Mutations in a minibinder against a Sphingomonas MarR-type protein

The starting design was a helical minibinder of 94 residues that laid its first helix across a mostly helical surface of the target, an HTH marR-type domain-containing protein from Sphingomonas. All structures and binding effects were model predictions, and experiments might show otherwise.

Target sequence: MFVEPRWDMLLDLYVARLKELKISVSSLCVAANIPTTTALRHIAELVQHGEIKRTPDPTDQRRAFLDLSDHTFARMNDWIDHCL

Starting design: SKAAERAIFAMVRRLVKETKAFGLYIIKKLGKGKEKEIEELLERLYKKYEKRFKKVLKEAEKLGPEVGKKAEKLWKELMDDLKKDLKEEIKALQ

The predicted pose of the binder on its target:
């Protein structure tokens, strides 16, 4: 049985992007329902590989927001278009 | 095992989350004035994910009939909630 938390994170970010909602690093970690250190490692890998972007909150530098990179968002749109 | 059971439920939740992402995409892409077409596409989407859920259900039943019953209950509850949410998103187009 295989579980892939990175895909779950991308789906959460995709839904948030479509709803025009900002999602913080802490909120995504809570939503992942895995240990926080593991969630943070996955987020760092996704950022490093260019799949998501991390942007500091201008009102609180200790908080950061996450969004799909435009490339990943476009690829997820394309994937949905071809599956339907 | 309990780990296998938890993995089953995680797969069910993922299928529902995928359905939500695809459904929202359809609604946003077609937009206002296309509500009938949106509803038709959503029904096709629901049927496709029901088939994927049936594969997960077969795996759950290998762990025991009670795991299968729990997976099916979870699927129905989450999908009923999702369908209500997507109907609200369609209404929000106006």
């Amino acid at each position: 049985m295989f579980v892939e938390p990175r895909w779950d994170m991308l789906l959460d970010l995709y839904v948030a992007r479509l709803k025009e909602l900002k999602i913080s690093v802490s909120s995504l970690c809570v939503a992942a329902n895995i240990p926080t250190t593991t969630a943070l490692r996955h987020i760092a890998e996704l950022v490093q590989h260019g799949e998501i972007k991390r942007t500091p909150d201008p009102t609180d530098q200790r908080r950061a927001f996450l969004d799909l990179s435009d490339h990943t968002f476009a690829r997820m749109n394309d994937w949905i278009d071809h599956c339907l | 095992s309990k780990a296998a059971e938890r993995a089953i439920f995680a797969m069910v939740r993922r299928l529902v989350k995928e359905t939500k992402a695809f459904g929202l995409y359809i609604i946003k892409k077609l937009g206002k004035g296309k509500e009938k077409e949106i509803e038709e596409l959503l029904e096709r989407l629901y049927k496709k994910y029901e088939k994927r859920f049936k594969k997960v259900l077969k795996e759950a039943e290998k762990l025991g009939p009670e795991v299968g019953k729990k997976a099916e209950k979870l699927w129905k509850e989450l999908m009923d909630d999702l369908k209500k949410d997507l109907k609200e998103e369609i209404k929000a187009l106006q």

Binder R14 and K17 formed salt bridges with target D8 and D12, and binder E18 hydrogen-bonded to target W7. Further along the helix, A21, F22, L24, Y25 and I26 covered a largely hydrophobic target patch that included Y14, V15, W79, I80 and L84. Each design was made from, and compared with, the best one so far, called the template.

Design 1 carried R14E and was expected to be a much weaker binder. The arginine had paired with target D8 and hydrogen-bonded to the backbone of target E4. The variant could not be placed reliably, but glutamate would plausibly be repelled by these acidic neighbours.

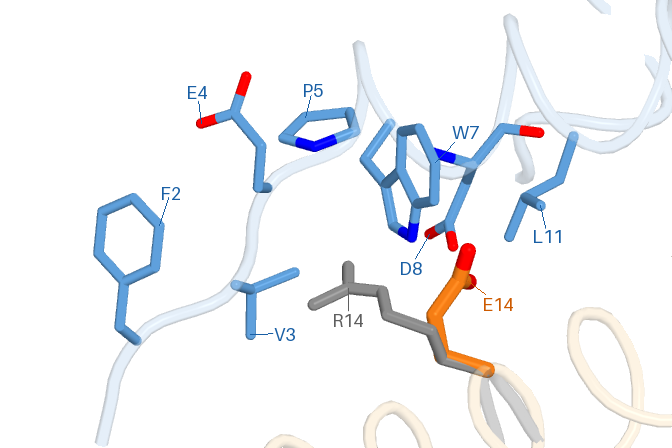
R14E laid onto the template's pose, with the old side chain gray, the new one orange and target residues, including E4, W7 and D8, blue. Only one of the repeated predictions is pictured each time, with dashes for its possible hydrogen bonds; the text counts only contacts that most of the models share.

In design 2, A21R gave a much weaker predicted binder. The alanine had rested against target Y14, and no dependable complex emerged with arginine. A long, charged side chain probably could not fit these hydrophobic surroundings.

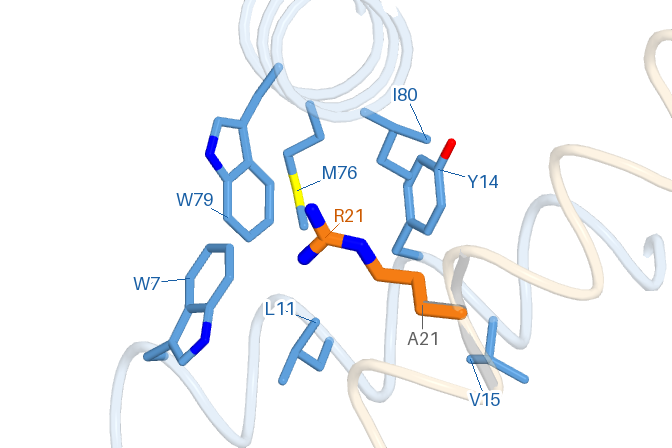
A21R laid onto the template's pose, near target L11, Y14 and W79.

Design 3 combined E39R and K55E, was expected to be a much stronger binder, and became the template. Both positions lay in the second helix and had no steady target contact before or after. Elsewhere, binder F22 and Y25 gained contact with target Y14 and binder E18 settled against target W7, while binder R14 lost its salt bridge. These shifts did not clearly explain the gain, and neither mutation could be credited alone.

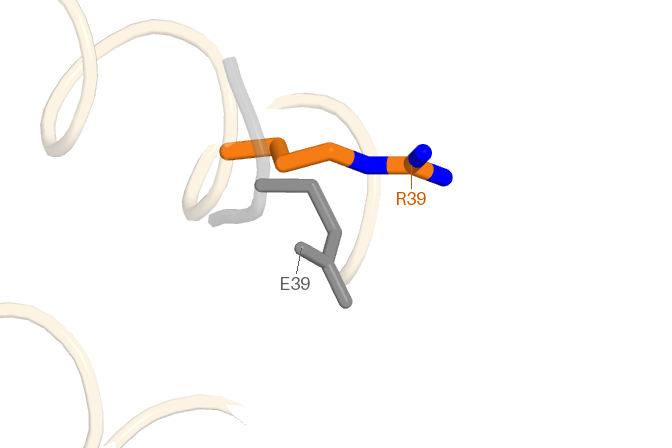
E39R, with no target residue close enough to be drawn.

With A21M and F22I, design 4 was expected to bind much more weakly. Methionine reached beyond target Y14 to L11, W79 and I80, while isoleucine kept the phenylalanine's contacts with target W79 and I80 but not Y14. Binder Y25 also left target Y14 and L18. Crowding at position 21 was a possible cause, although this design alone could not separate the mutations.

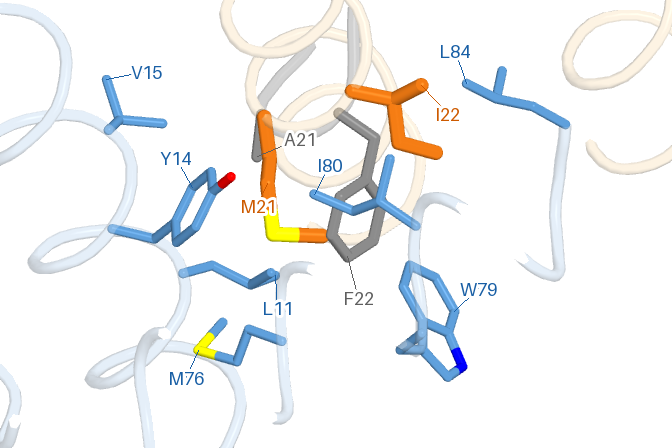
A21M and F22I among target L11, Y14, W79 and I80.

K17F and F22L made design 5 a much weaker predicted binder, with no trustworthy bound structure. Binder K17 had touched target L11 and paired with D12, a salt bridge that phenylalanine cannot make. Leucine may also have fitted less well where binder F22 had met target Y14, W79 and I80.

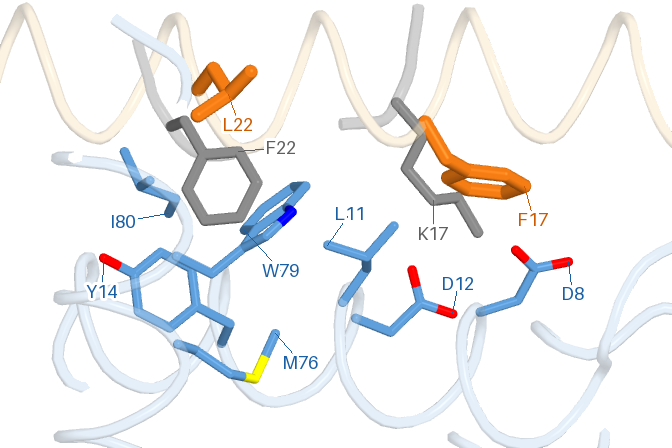
K17F and F22L with target L11, D12, W79 and I80.

Design 6 carried F22I alone and was expected to be a stronger binder, so it became the template. Isoleucine kept target W79 and I80 and exchanged Y14 for C83. Binder R14 regained its salt bridge to target D8, and binder E18 now lay against target W79. The smaller, branched side chain may have let the helix seat better. The result also pointed to A21M as the liability in design 4.

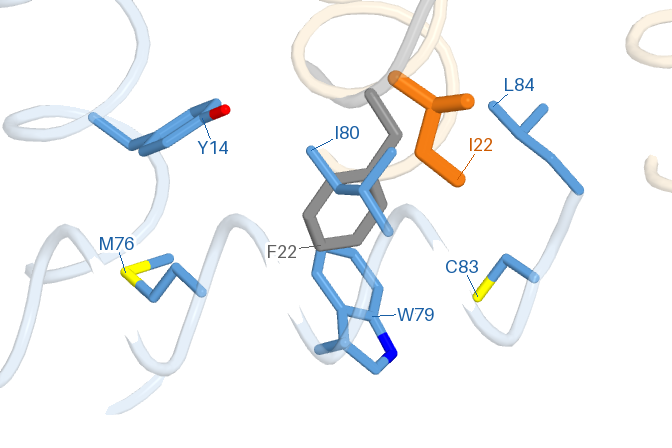
F22I beside target Y14, W79, I80 and C83.

A10S, K20H and G23A together gave design 7 stronger predicted binding, and all were carried forward. Positions 10 and 23 made no lasting target contact in either form. Histidine at 20 preserved the contact with target V15 while removing a positive charge near target K19, whose salt bridge passed from binder E89 to D85. Reduced repulsion may have helped, as may alanine's greater helix preference over glycine, but no mutation was isolated.

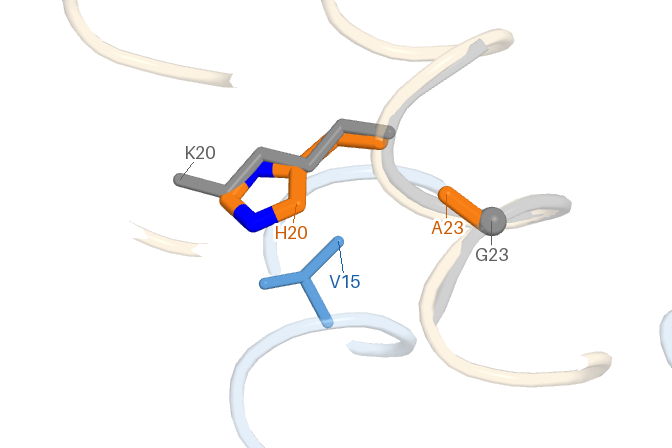
K20H and G23A with target V15.

Design 8, with R13P, R14K and E89P, was expected to be a weaker binder. Lysine at 14 still touched target W7 but lost the arginine's bonds to target E4 and D8. Binder R13 and E89 had only grazed target N33 and K19, and neither proline held a contact. Both the lost bonds and proline's tendency to break helices could have contributed.

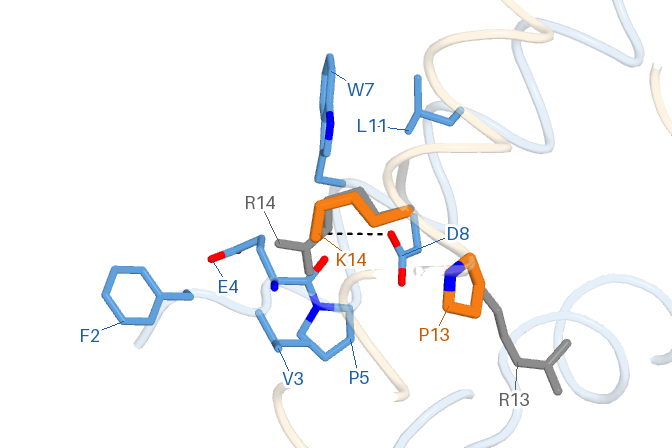
R14K and R13P near target E4, W7 and D8.

For design 9, R14Q, L24Q and I26L yielded a much weaker predicted binder whose placement was uncertain. Binder R14 had paired with target D8, binder L24 had covered target V15 and K19, and binder I26 had met target L84. The glutamines removed a charge and a hydrophobic surface, but the responsible change could not be identified.

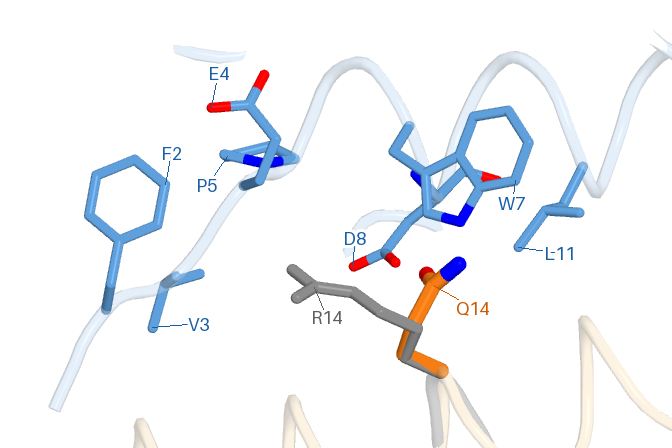
R14Q laid onto the template's pose, near target E4, W7 and D8.

Design 10 introduced A21L and K48R and was expected to bind much more weakly. No reliable complex showed what became of the alanine's contact with target Y14 or the lysine's hydrogen bond to the backbone of target C83. Excess bulk at 21 would fit the results with arginine and methionine, although K48R could have contributed.

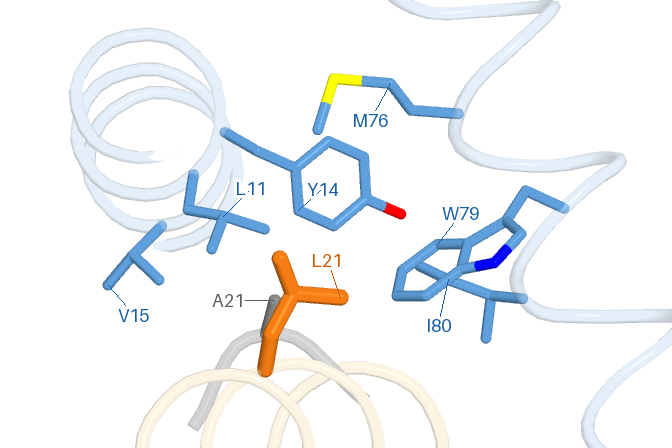
A21L among target L11, Y14, W79 and I80.

R14H left the expected binding of design 11 about unchanged, and the template was retained. Histidine replaced the arginine's contacts with a hydrogen bond to target D8 and packing against V3 and D8, while binder K48 lost its bond to target C83. Position 14 therefore seemed able to do without a salt bridge when other contacts compensated.

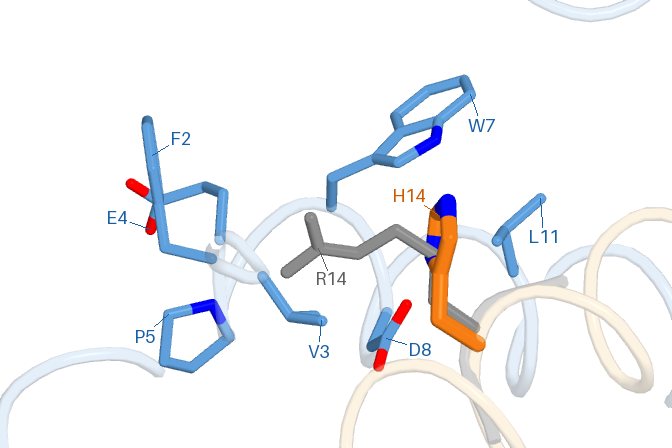
R14H with target V3, E4, W7 and D8.

Design 12 paired R13E with L24P and was expected to be a much weaker binder, with no well-defined placement. Binder R13 had only brushed target N33, whereas binder L24 had lain against target V15 and K19. Proline probably disturbed both that packing and the helix, although the charge reversal was not tested separately.

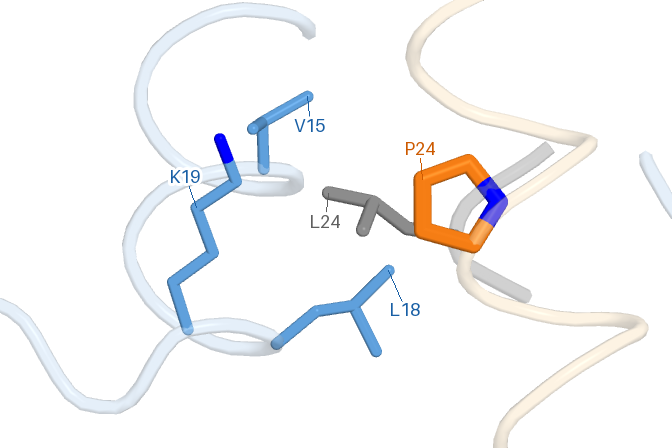
L24P beside target V15, L18 and K19.

With I22W and D85Y, design 13 was predicted to bind much more weakly. Tryptophan kept target W79 and I80, lost C83, and spread to W7, L11, Y14 and M76, while binder K17, E18 and H20 each lost some packing. Tyrosine at 85, in the third helix, gave up the salt bridge to target K19. Either crowding or the lost charge pair may have outweighed the wider contact.

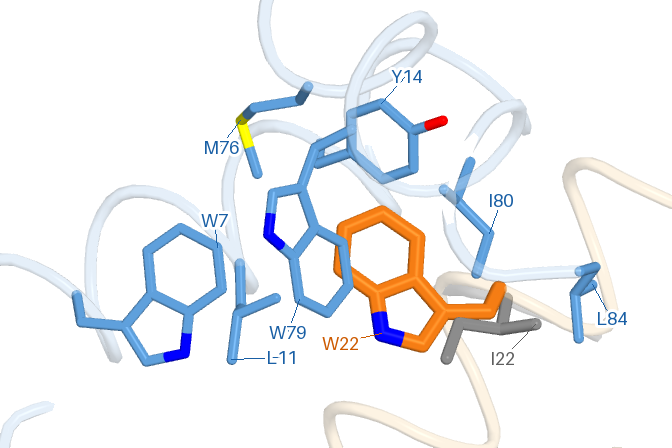
I22W among target W7, Y14, M76 and W79.

Design 14 carried E89D, was expected to bind about as well as the template, and was not kept. Glutamate had scarcely reached target K19, whereas aspartate formed a salt bridge with it. This perhaps added little because binder D85 already paired with that lysine.

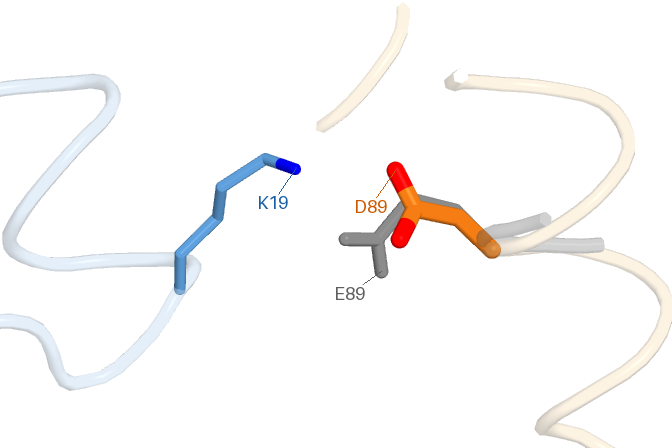
E89D beside target K19.

R13K, E18R and Y25W made design 15 a much weaker predicted binder that could not be positioned with confidence. Binder R13 had been peripheral, but E18 and Y25 had hydrogen-bonded to target W7 and D81, respectively. Arginine cannot accept a hydrogen bond as glutamate does, and tryptophan lacks tyrosine's hydroxyl, so either change could have been costly.

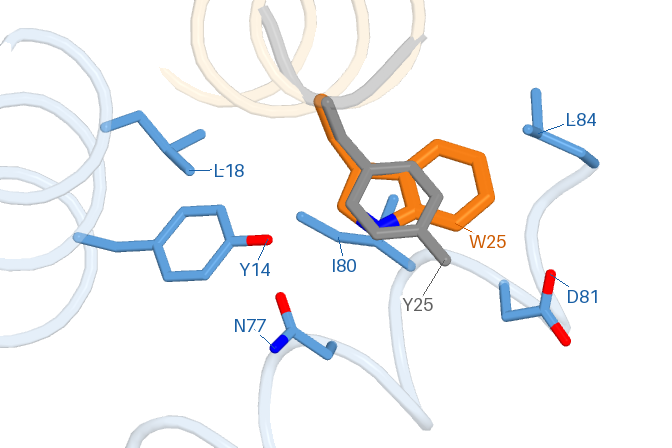
Y25W with target N77, I80, D81 and L84.

In design 16, A21Y alone was expected to give a much weaker binder. Beyond the alanine's contact with target Y14, tyrosine reached W7, L11, M76 and I80 and hydrogen-bonded to the M76 backbone. However, binder K17, E18 and I22 lost contact with target D8, W79 and C83, respectively. The ring apparently gained its contacts by displacing its neighbours, consistent with a site suited to a small side chain.

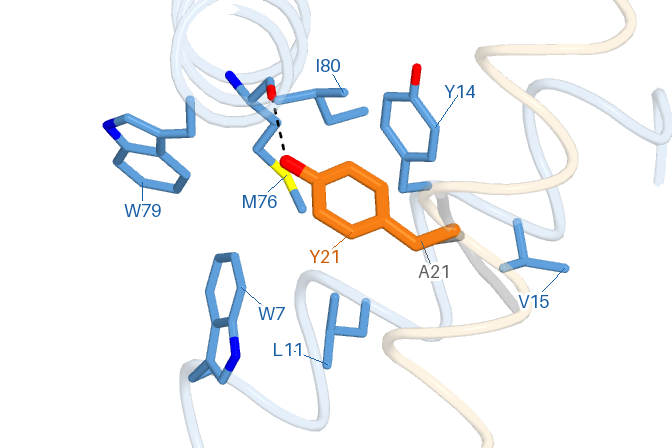
A21Y among target W7, L11, Y14 and M76.

Design 17 combined S10M, H20Y and L24A and was expected to be a weaker binder. Methionine reached target V3 and I34, where serine had held no contact, and tyrosine kept target V15 while adding a hydrogen bond to K19. Alanine, however, lost the leucine's packing against target V15 and K19 and only skimmed L18. That loss may have outweighed the additions, although the mutations were not separated.

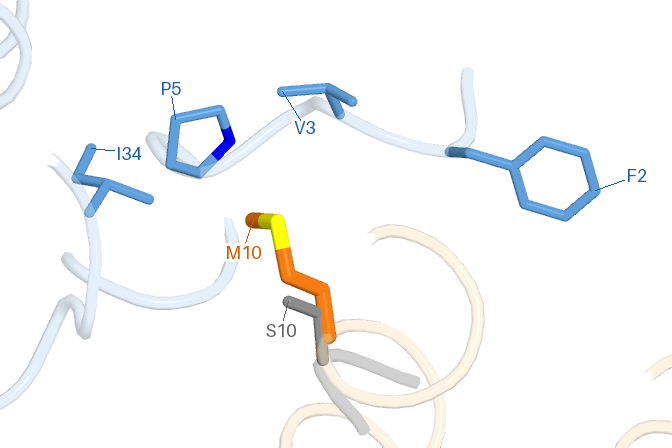
S10M near target F2, V3, P5 and I34.

Design 7 was the best overall and was expected to be a much stronger binder than the starting design. It carried A10S, K20H, F22I, G23A, E39R and K55E, and its interface was modelled with confidence.

Final design: SKAAERAIFSMVRRLVKETHAIALYIIKKLGKGKEKEIRELLERLYKKYEKRFKEVLKEAEKLGPEVGKKAEKLWKELMDDLKKDLKEEIKALQ

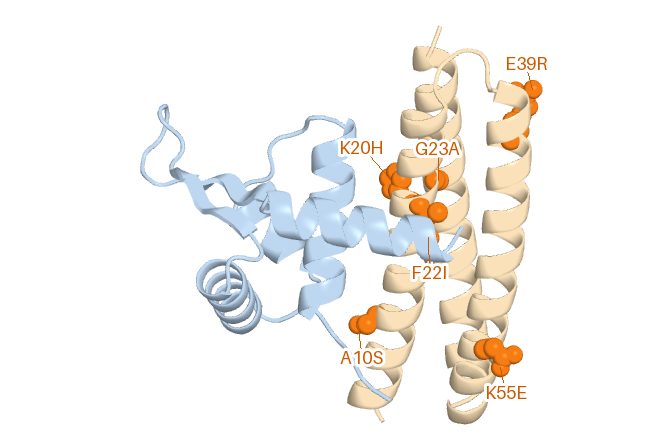
The whole final complex, with the target pale blue, the binder pale orange and side chains that differ from the start as orange spheres.

The predictions favored an unbroken first helix with polar contacts at one end and closely fitted hydrophobic residues at the other. At the polar end, they favored arginine or histidine at binder 14 near target D8, lysine at 17 for target D12, and glutamate at 18 for target W7. In the hydrophobic part, they favored alanine at 21 against target Y14 and isoleucine over phenylalanine at 22 against target W79 and I80. Binder L24, Y25 and I26 completed this patch, with the tyrosine bonded to target D81. Near target K19, the preferred design had histidine at 20 and an acidic residue at 85. Of these preferences, only those at 14, 21 and 22 rested on single mutations. The predictions argued against an acidic residue at 14 and larger side chains at 21, even when they added contacts. Less directly, they also disfavored tryptophan at 22, loss of leucine at 24, and proline within the helices.